A helical surface that mixes hydrophobic side chains with acids and bases poses a double problem: a binder must cover the nonpolar patches without stranding charges away from water. Here that surface belonged to the addiction module toxin RelE from the Parcubacteria group, and the binder was a nanobody.

Target sequence: MRKIFPTGTFCRDVKRIVRRKRDISALYEIIEYLRIGKDIRLTSRPHKLQGKYEGCWECHIESDWILVWEYEDGGIVLARTGSHADLFE

Starting nanobody: QVQLVESGGGLVQAGGSLRLSCGASGTTSNEFFVGWYRQASGKQRELVASIFRDTIIVYADSVKGRFTISRDNAKNTVYLQMNSLKPEDTAVYYCKAKRREGRGNYAYWGQGTQVTVSS

The predicted pose of the binder on its target:
């Protein structure tokens, strides 16, 4: 099991998702999979990012809804979540 | 077999407090998400508060500072403390849990508990 470290920016992003009335339980399902090391390749298409978020991974929660995280020693840092526009301009 | 049971609803005057409980049968700590939702008459169900394990807590803007979600893992129970209640908080309150069971994740809803706030 990995530790989960939400950033302040991630927490602010989640508030935006709640204001948009999206189902945050879907986000936490994917976070649980990451915590336990379950393979999400078939459902969420994880891949490494380049550029602004180099060193991070992204995956898809639902249509136009991305989770961005980074692996660090012993855990997972939750960096951002939201639409592509929210995260990349 | 998992059954969610909400309790603690009732009639209260504006400014009052209630504490809702959401308990699960089948005594395991596999619930990774618990959320409180509410549905007022004629409106869509909305998230009020949620907790991911013991680490990530989220509140709707309309209840922030007035409601507190907490978890008692020994009792496998999640609480919603509702303070400074307003007539606008009148709704049926539901809990939703997601848990891992074997290789799958399963969502469960309770039957709901009525909260009525009179002016």

All structures and binding effects described here were computed, not measured. Numbering is sequential along each chain, rather than by an antibody scheme. Each variant was made by mutating the template, the best nanobody so far.

The first variant changed Ser50 to Ile in CDR2 and Asn105 to Tyr in CDR3. The serine had grazed target Ile24 and Tyr28, while the asparagine hydrogen-bonded to target Glu29 and Tyr33. With both mutations present, predicted binding appeared greatly diminished. No reliable complex emerged, perhaps because one or both larger side chains lacked room.

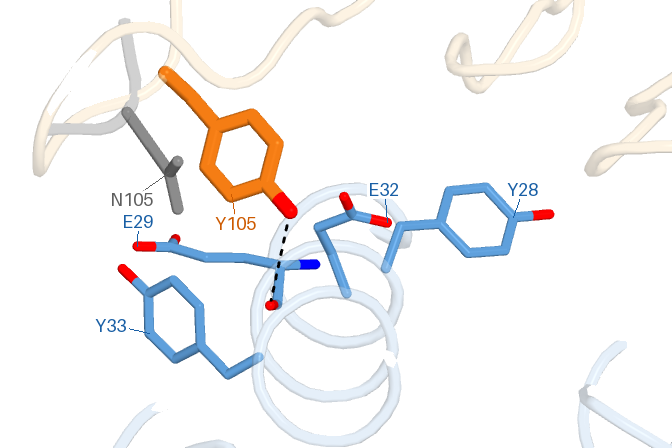
Asn105 to Tyr is shown near target Glu29 and Tyr33, with the old side chain gray, the new one orange and target residues blue. Here and below, any dashes link polar atoms that lie close in one sampled model; the discussion ignores those that don't recur across predictions.

In CDR2, Phe52 to His was paired with Ile56 to Phe. Phe52 had rested against target Tyr28, Ile31 and Glu32, and Ile56 against target Pro6 and Tyr28. Modelled binding worsened sharply. The nanobody could not be placed with confidence; added polarity at 52 or bulk at 56 may have disturbed the packing.

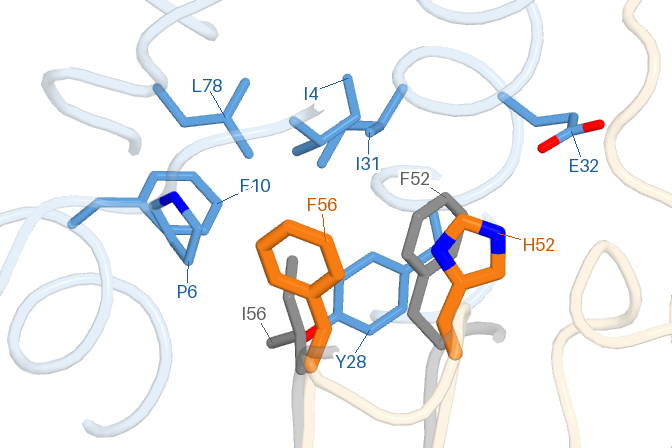
Phe52 to His and Ile56 to Phe are overlaid on the template's pose near target Pro6, Tyr28 and Ile31.

Phe52 to Ile replaced the same ring, while Arg53 to Met removed a CDR2 salt bridge to target Glu32 and a positive charge beside target Arg35. Binding after these mutations was predicted to be reduced. Ile52 reached only target Tyr28, and Met53 met target Ile31 and Glu32. Despite gains elsewhere, binder Phe33 and Ile56 lost contact with that tyrosine, suggesting a loosened hydrophobic cluster.

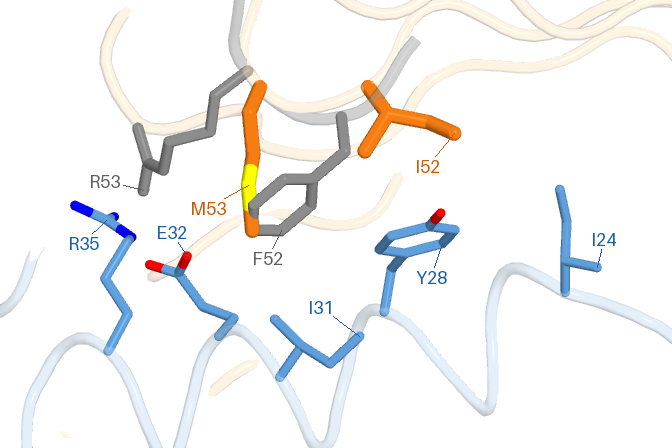
Phe52 to Ile and Arg53 to Met appear with target Tyr28, Ile31, Glu32 and Arg35.

Next came Phe32 to Arg in CDR1 and Arg100 to Asn in CDR3. Phe32 had covered target Tyr28, Glu29 and Glu32; Arg100 had formed a salt bridge with target Glu32 and touched target Ile36. In their presence, computed binding appeared much weaker. No dependable pose was found, and losing either the ring or the bridge could have been responsible.

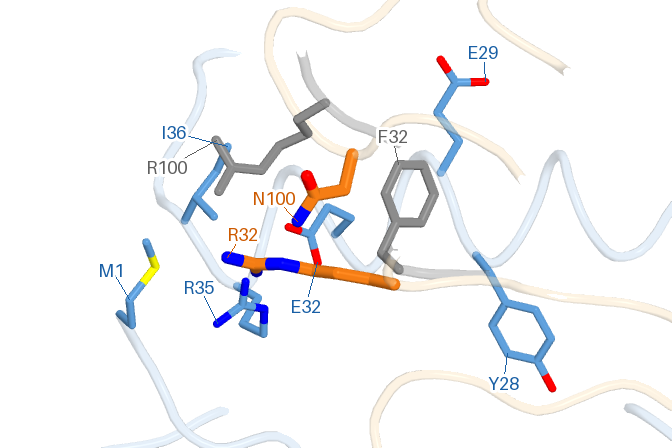
Phe32 to Arg and Arg100 to Asn are overlaid on the template's pose near target Tyr28, Glu32 and Ile36.

Phe32 to Trp, alone, enlarged the ring lying on target Tyr28, Glu29 and Glu32. Predicted binding worsened greatly, leaving no convincing complex. Aromatic character was apparently insufficient, and the indole may have been too large.

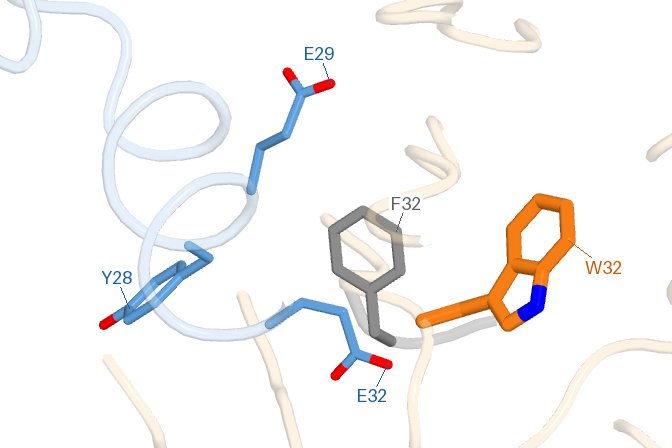
Phe32 to Trp is overlaid on the template's pose beside target Tyr28, Glu29 and Glu32.

Phe52 to Ala removed the ring spanning target Tyr28, Ile31 and Glu32. The prediction was reduced binding. Alanine retained only the tyrosine contact, and binder Arg100 lost its packing against target Glu32. As with isoleucine, the likely shortcoming was reach.

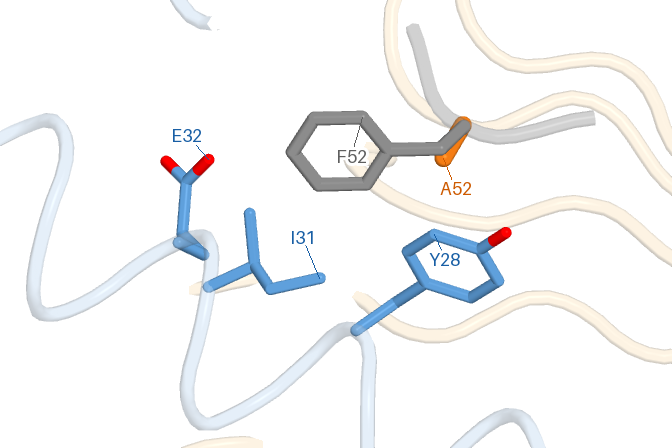
Phe52 to Ala is shown with target Tyr28, Ile31 and Glu32.

Ile56 to Trp enlarged the residue against target Pro6 and Tyr28, while Arg100 to His replaced a partner of target Glu32. With this pair, modelled binding appeared severely diminished. The pose was uncertain, but crowding at 56 would also fit the earlier phenylalanine result.

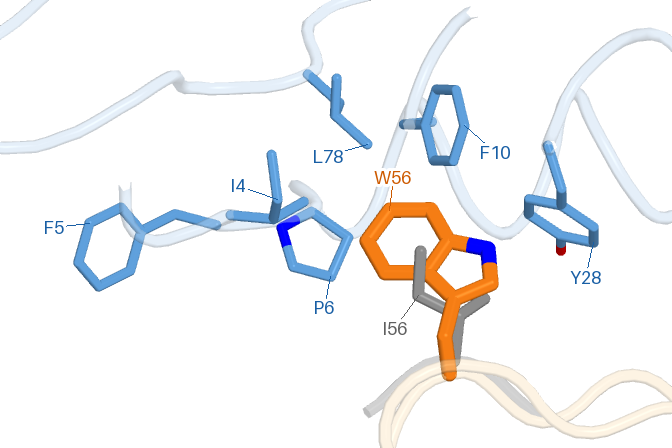
Ile56 to Trp is overlaid on the template's pose near target Pro6, Phe10 and Tyr28.

Phe32 to Lys and Arg53 to His altered two neighbours of target Glu32, one packed against it and one paired with its charge. Computed binding worsened steeply, with no trustworthy pose. Lysine might seem suited to an acidic neighbourhood, but any attraction apparently failed to offset the combined losses.

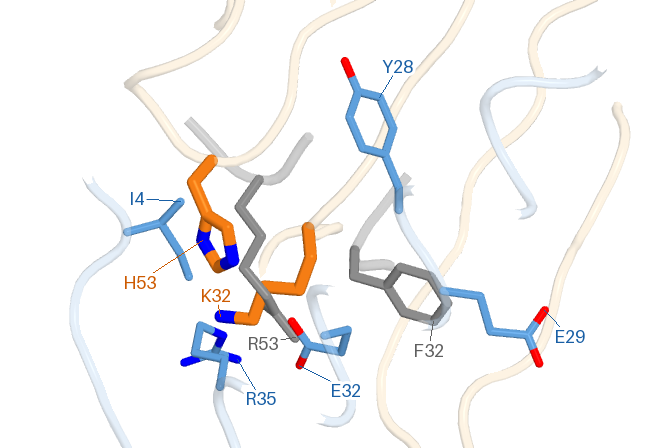
Phe32 to Lys and Arg53 to His appear near target Tyr28, Glu29, Glu32 and Arg35.

Phe32 to Glu placed an acid where the ring had met target Glu29 and Glu32, and Ile56 to Val shortened the side chain on target Pro6. Expected binding was greatly reduced, and the complex was poorly defined. Charge repulsion was a plausible cause, although the valine's effect was not isolated.

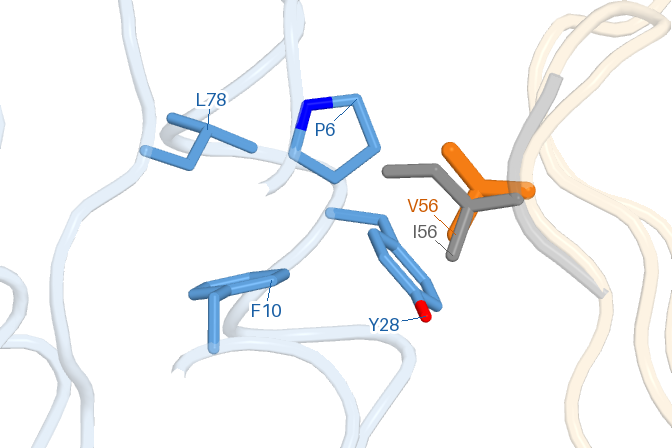
Ile56 to Val is overlaid on the template's pose near target Pro6 and Tyr28.

Thr55 to Ile changed a CDR2 residue with no steady contact, and Asn105 to Ile replaced the hydrogen-bond partner of target Glu29 and Tyr33. In their presence, predicted binding appeared enhanced, and both entered the template. Ile55 reached target Ile4 and Pro6, while Ile105 kept the asparagine's packing without its hydrogen bonds. Greater nonpolar burial at either position may have supplied the gain.

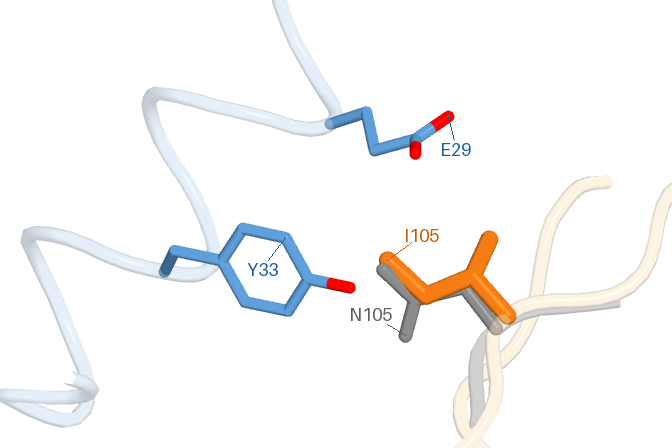
Asn105 to Ile is shown beside target Glu29 and Tyr33.

Ile55 to Val trimmed the new contact with target Ile4 and Pro6, and Arg103 to Ser changed a CDR3 residue with a backbone hydrogen bond to target Lys38. Modelled binding held, and the template was kept. All these contacts survived, presumably because valine remained hydrophobic and the backbone bond did not require arginine.

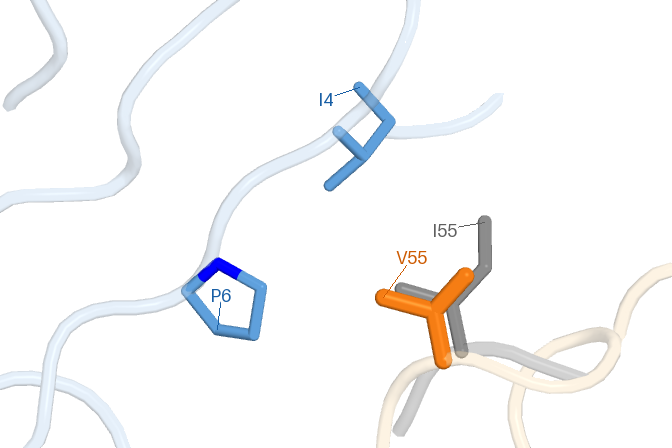
Ile55 to Val appears with target Ile4 and Pro6.

Ile56 to Leu reshaped the residue on target Pro6 and Tyr28, while Arg100 to Met removed a bridge to target Glu32. Predicted binding was essentially unchanged, and neither was adopted. Leu56 kept only the tyrosine contact, and Met100 settled against target Tyr33. New packing may have compensated for the missing bridge.

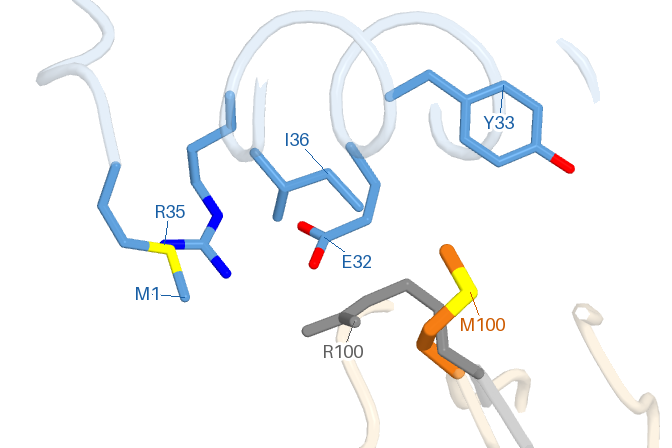
Arg100 to Met is shown near target Glu32, Tyr33 and Ile36.

Val58 to Tyr enlarged a CDR2 residue that touched target Val14. With tyrosine present, computed binding appeared enhanced, and this variant became the template. The ring lay against target Lys15 and Val18. In the binder's framework, Asp61 gained a salt bridge to target Lys15, while Glu46 lost one to target Lys21. Tyrosine's longer reach probably helped, since the hydrocarbon stem of a lysine offers packing surface too.

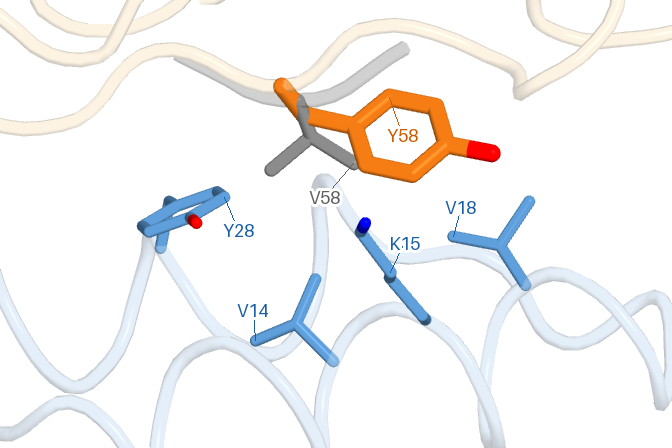
Val58 to Tyr appears with target Val14, Lys15 and Val18.

Phe33 to Gln replaced a CDR1 ring on target Ile24, Ser25 and Tyr28, and Arg53 to Lys changed the base paired with target Glu32. Predicted binding worsened drastically, without a credible pose. Since lysine preserved the charge, the lost ring was the likelier cause, though the two were not separated.

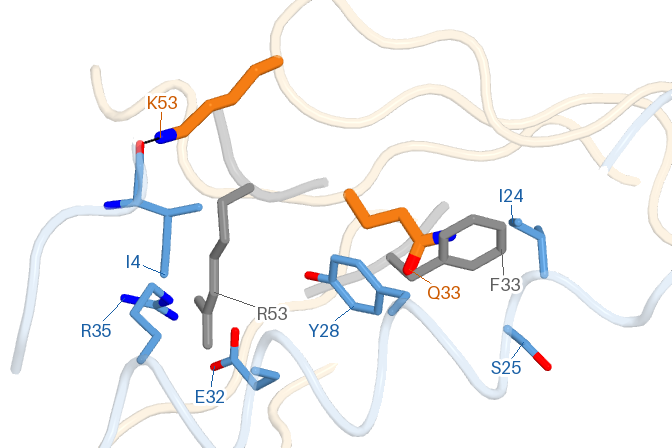
Phe33 to Gln and Arg53 to Lys are shown near target Ile24, Tyr28 and Glu32.

Glu101 to Arg reversed a CDR3 charge that had no lasting target contact. Binding afterwards was computed to be reduced. The arginine found no partner either, and neighbouring binder Arg100 lost its packing on target Glu32. The contacts did not fully explain this result.

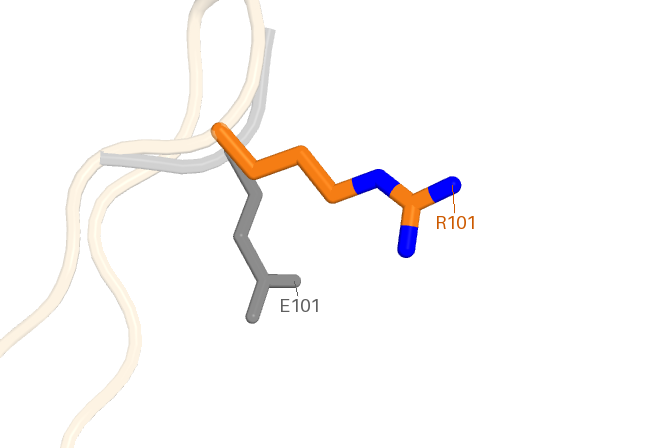
Glu101 to Arg is shown with no target residue near enough to draw.

Phe33 to Ser removed the ring on target Ile24, Ser25 and Tyr28, while Ile105 to Lys put a charge where isoleucine had met target Glu29 and Tyr33. With both present, modelled binding appeared greatly diminished. No reliable arrangement emerged, possibly because two nonpolar contacts were surrendered together.

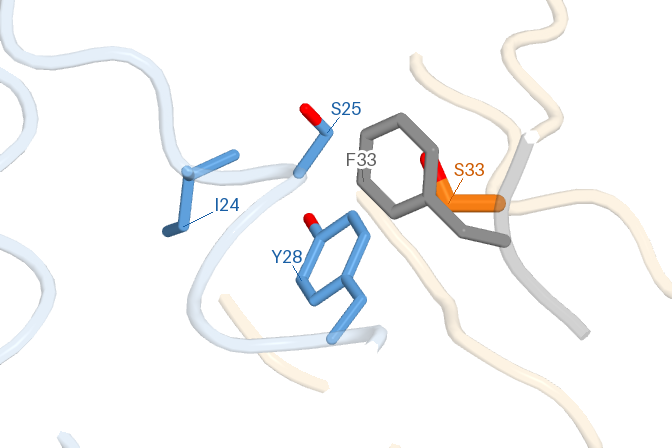
Phe33 to Ser appears beside target Ile24, Ser25 and Tyr28.

Phe33 to Tyr added a hydroxyl to that same ring. Predicted binding held, and the template stayed. Tyrosine still covered target Ile24, Ser25 and Tyr28, although binder Asp61 lost its bridge to target Lys15. Set beside the glutamine and serine variants, this suggested that the ring was what mattered.

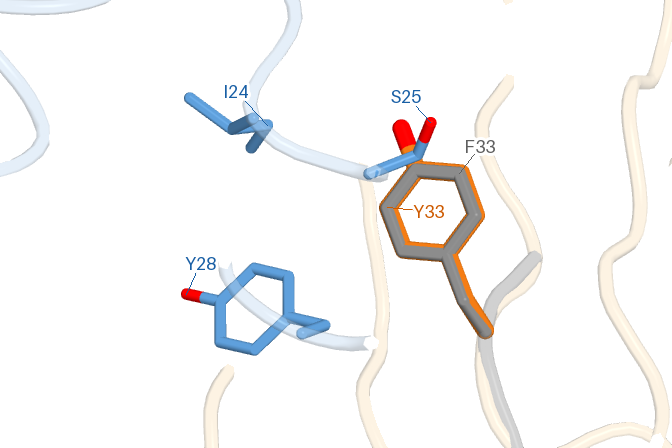
Phe33 to Tyr is shown with target Ile24, Ser25 and Tyr28.

Phe32 to Asn replaced the ring on target Tyr28, Glu29 and Glu32, and Arg100 to Lys shortened the base reaching target Glu32 and Ile36. Expected binding was sharply reduced. Asn32 touched only target Glu32, and Lys100 had no steady partner. Given that methionine had been tolerated at 100, the missing ring was the stronger suspect.

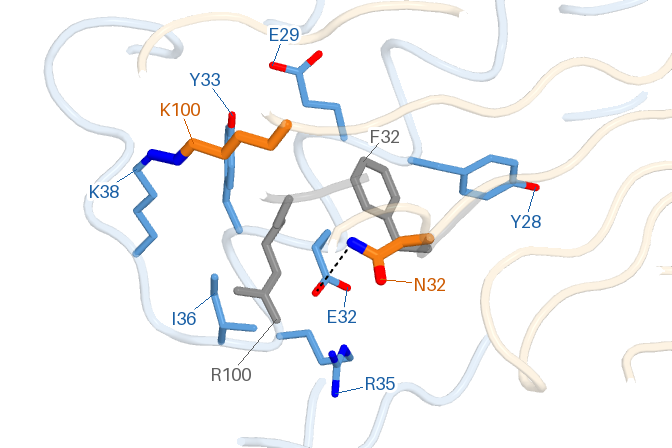
Phe32 to Asn and Arg100 to Lys appear near target Tyr28, Glu29, Glu32 and Ile36.

Arg53 to Tyr and Arg100 to Tyr removed both salt bridges to target Glu32, along with both positive charges near target Arg35. In their presence, predicted binding appeared unaffected, and neither was retained. Both tyrosines packed against and hydrogen-bonded to the glutamate, and Tyr53 did likewise with target Arg35. These contacts, with less repulsion, may have balanced the lost bridges.

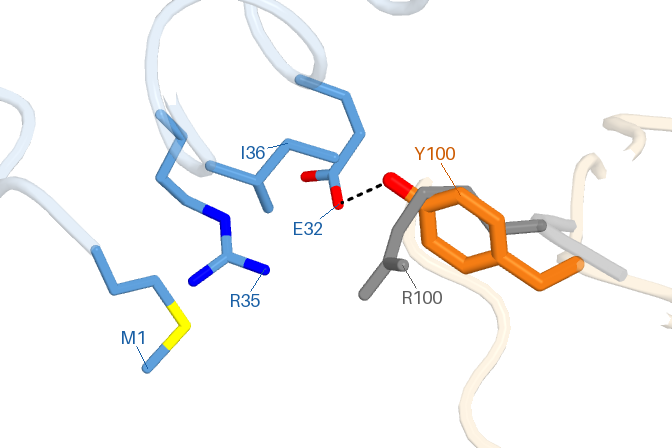
Arg100 to Tyr is shown near target Glu32, Arg35 and Ile36.

The best design carried Thr55 to Ile, Val58 to Tyr and Asn105 to Ile. Its interface was modelled confidently, and its predicted binding was far better than that of the starting nanobody.

Final sequence: QVQLVESGGGLVQAGGSLRLSCGASGTTSNEFFVGWYRQASGKQRELVASIFRDIIIYYADSVKGRFTISRDNAKNTVYLQMNSLKPEDTAVYYCKAKRREGRGIYAYWGQGTQVTVSS

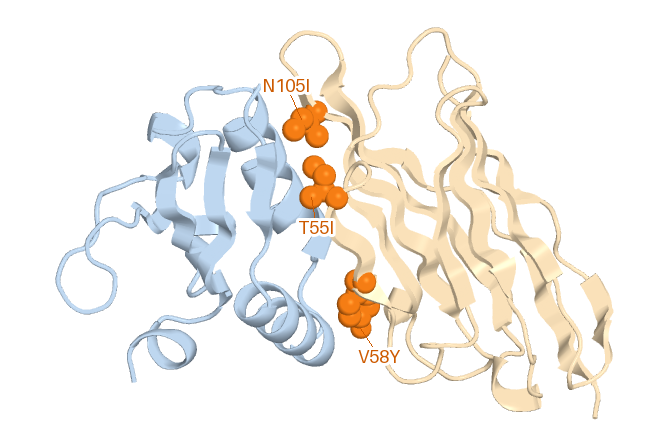
The final complex shows the target in pale blue and the binder in pale orange, with mutated side chains as orange spheres.

Overall, the predictions favored a closely fitted hydrophobic cluster around target Tyr28. On the binder, this meant phenylalanine at 32 and 52, phenylalanine or tyrosine at 33, and isoleucine or leucine at 56. Around that core they favored tyrosine at 58 and the combination of isoleucine or valine at 55 with isoleucine at 105. Facing target Glu32, binder positions 53 and 100 accepted either arginines or hydrogen-bonding tyrosines. The predictions argued against removing the core rings, enlarging position 32 or placing arginine at 101 and, less certainly because the mutations came in pairs, against bulky aromatics at 56.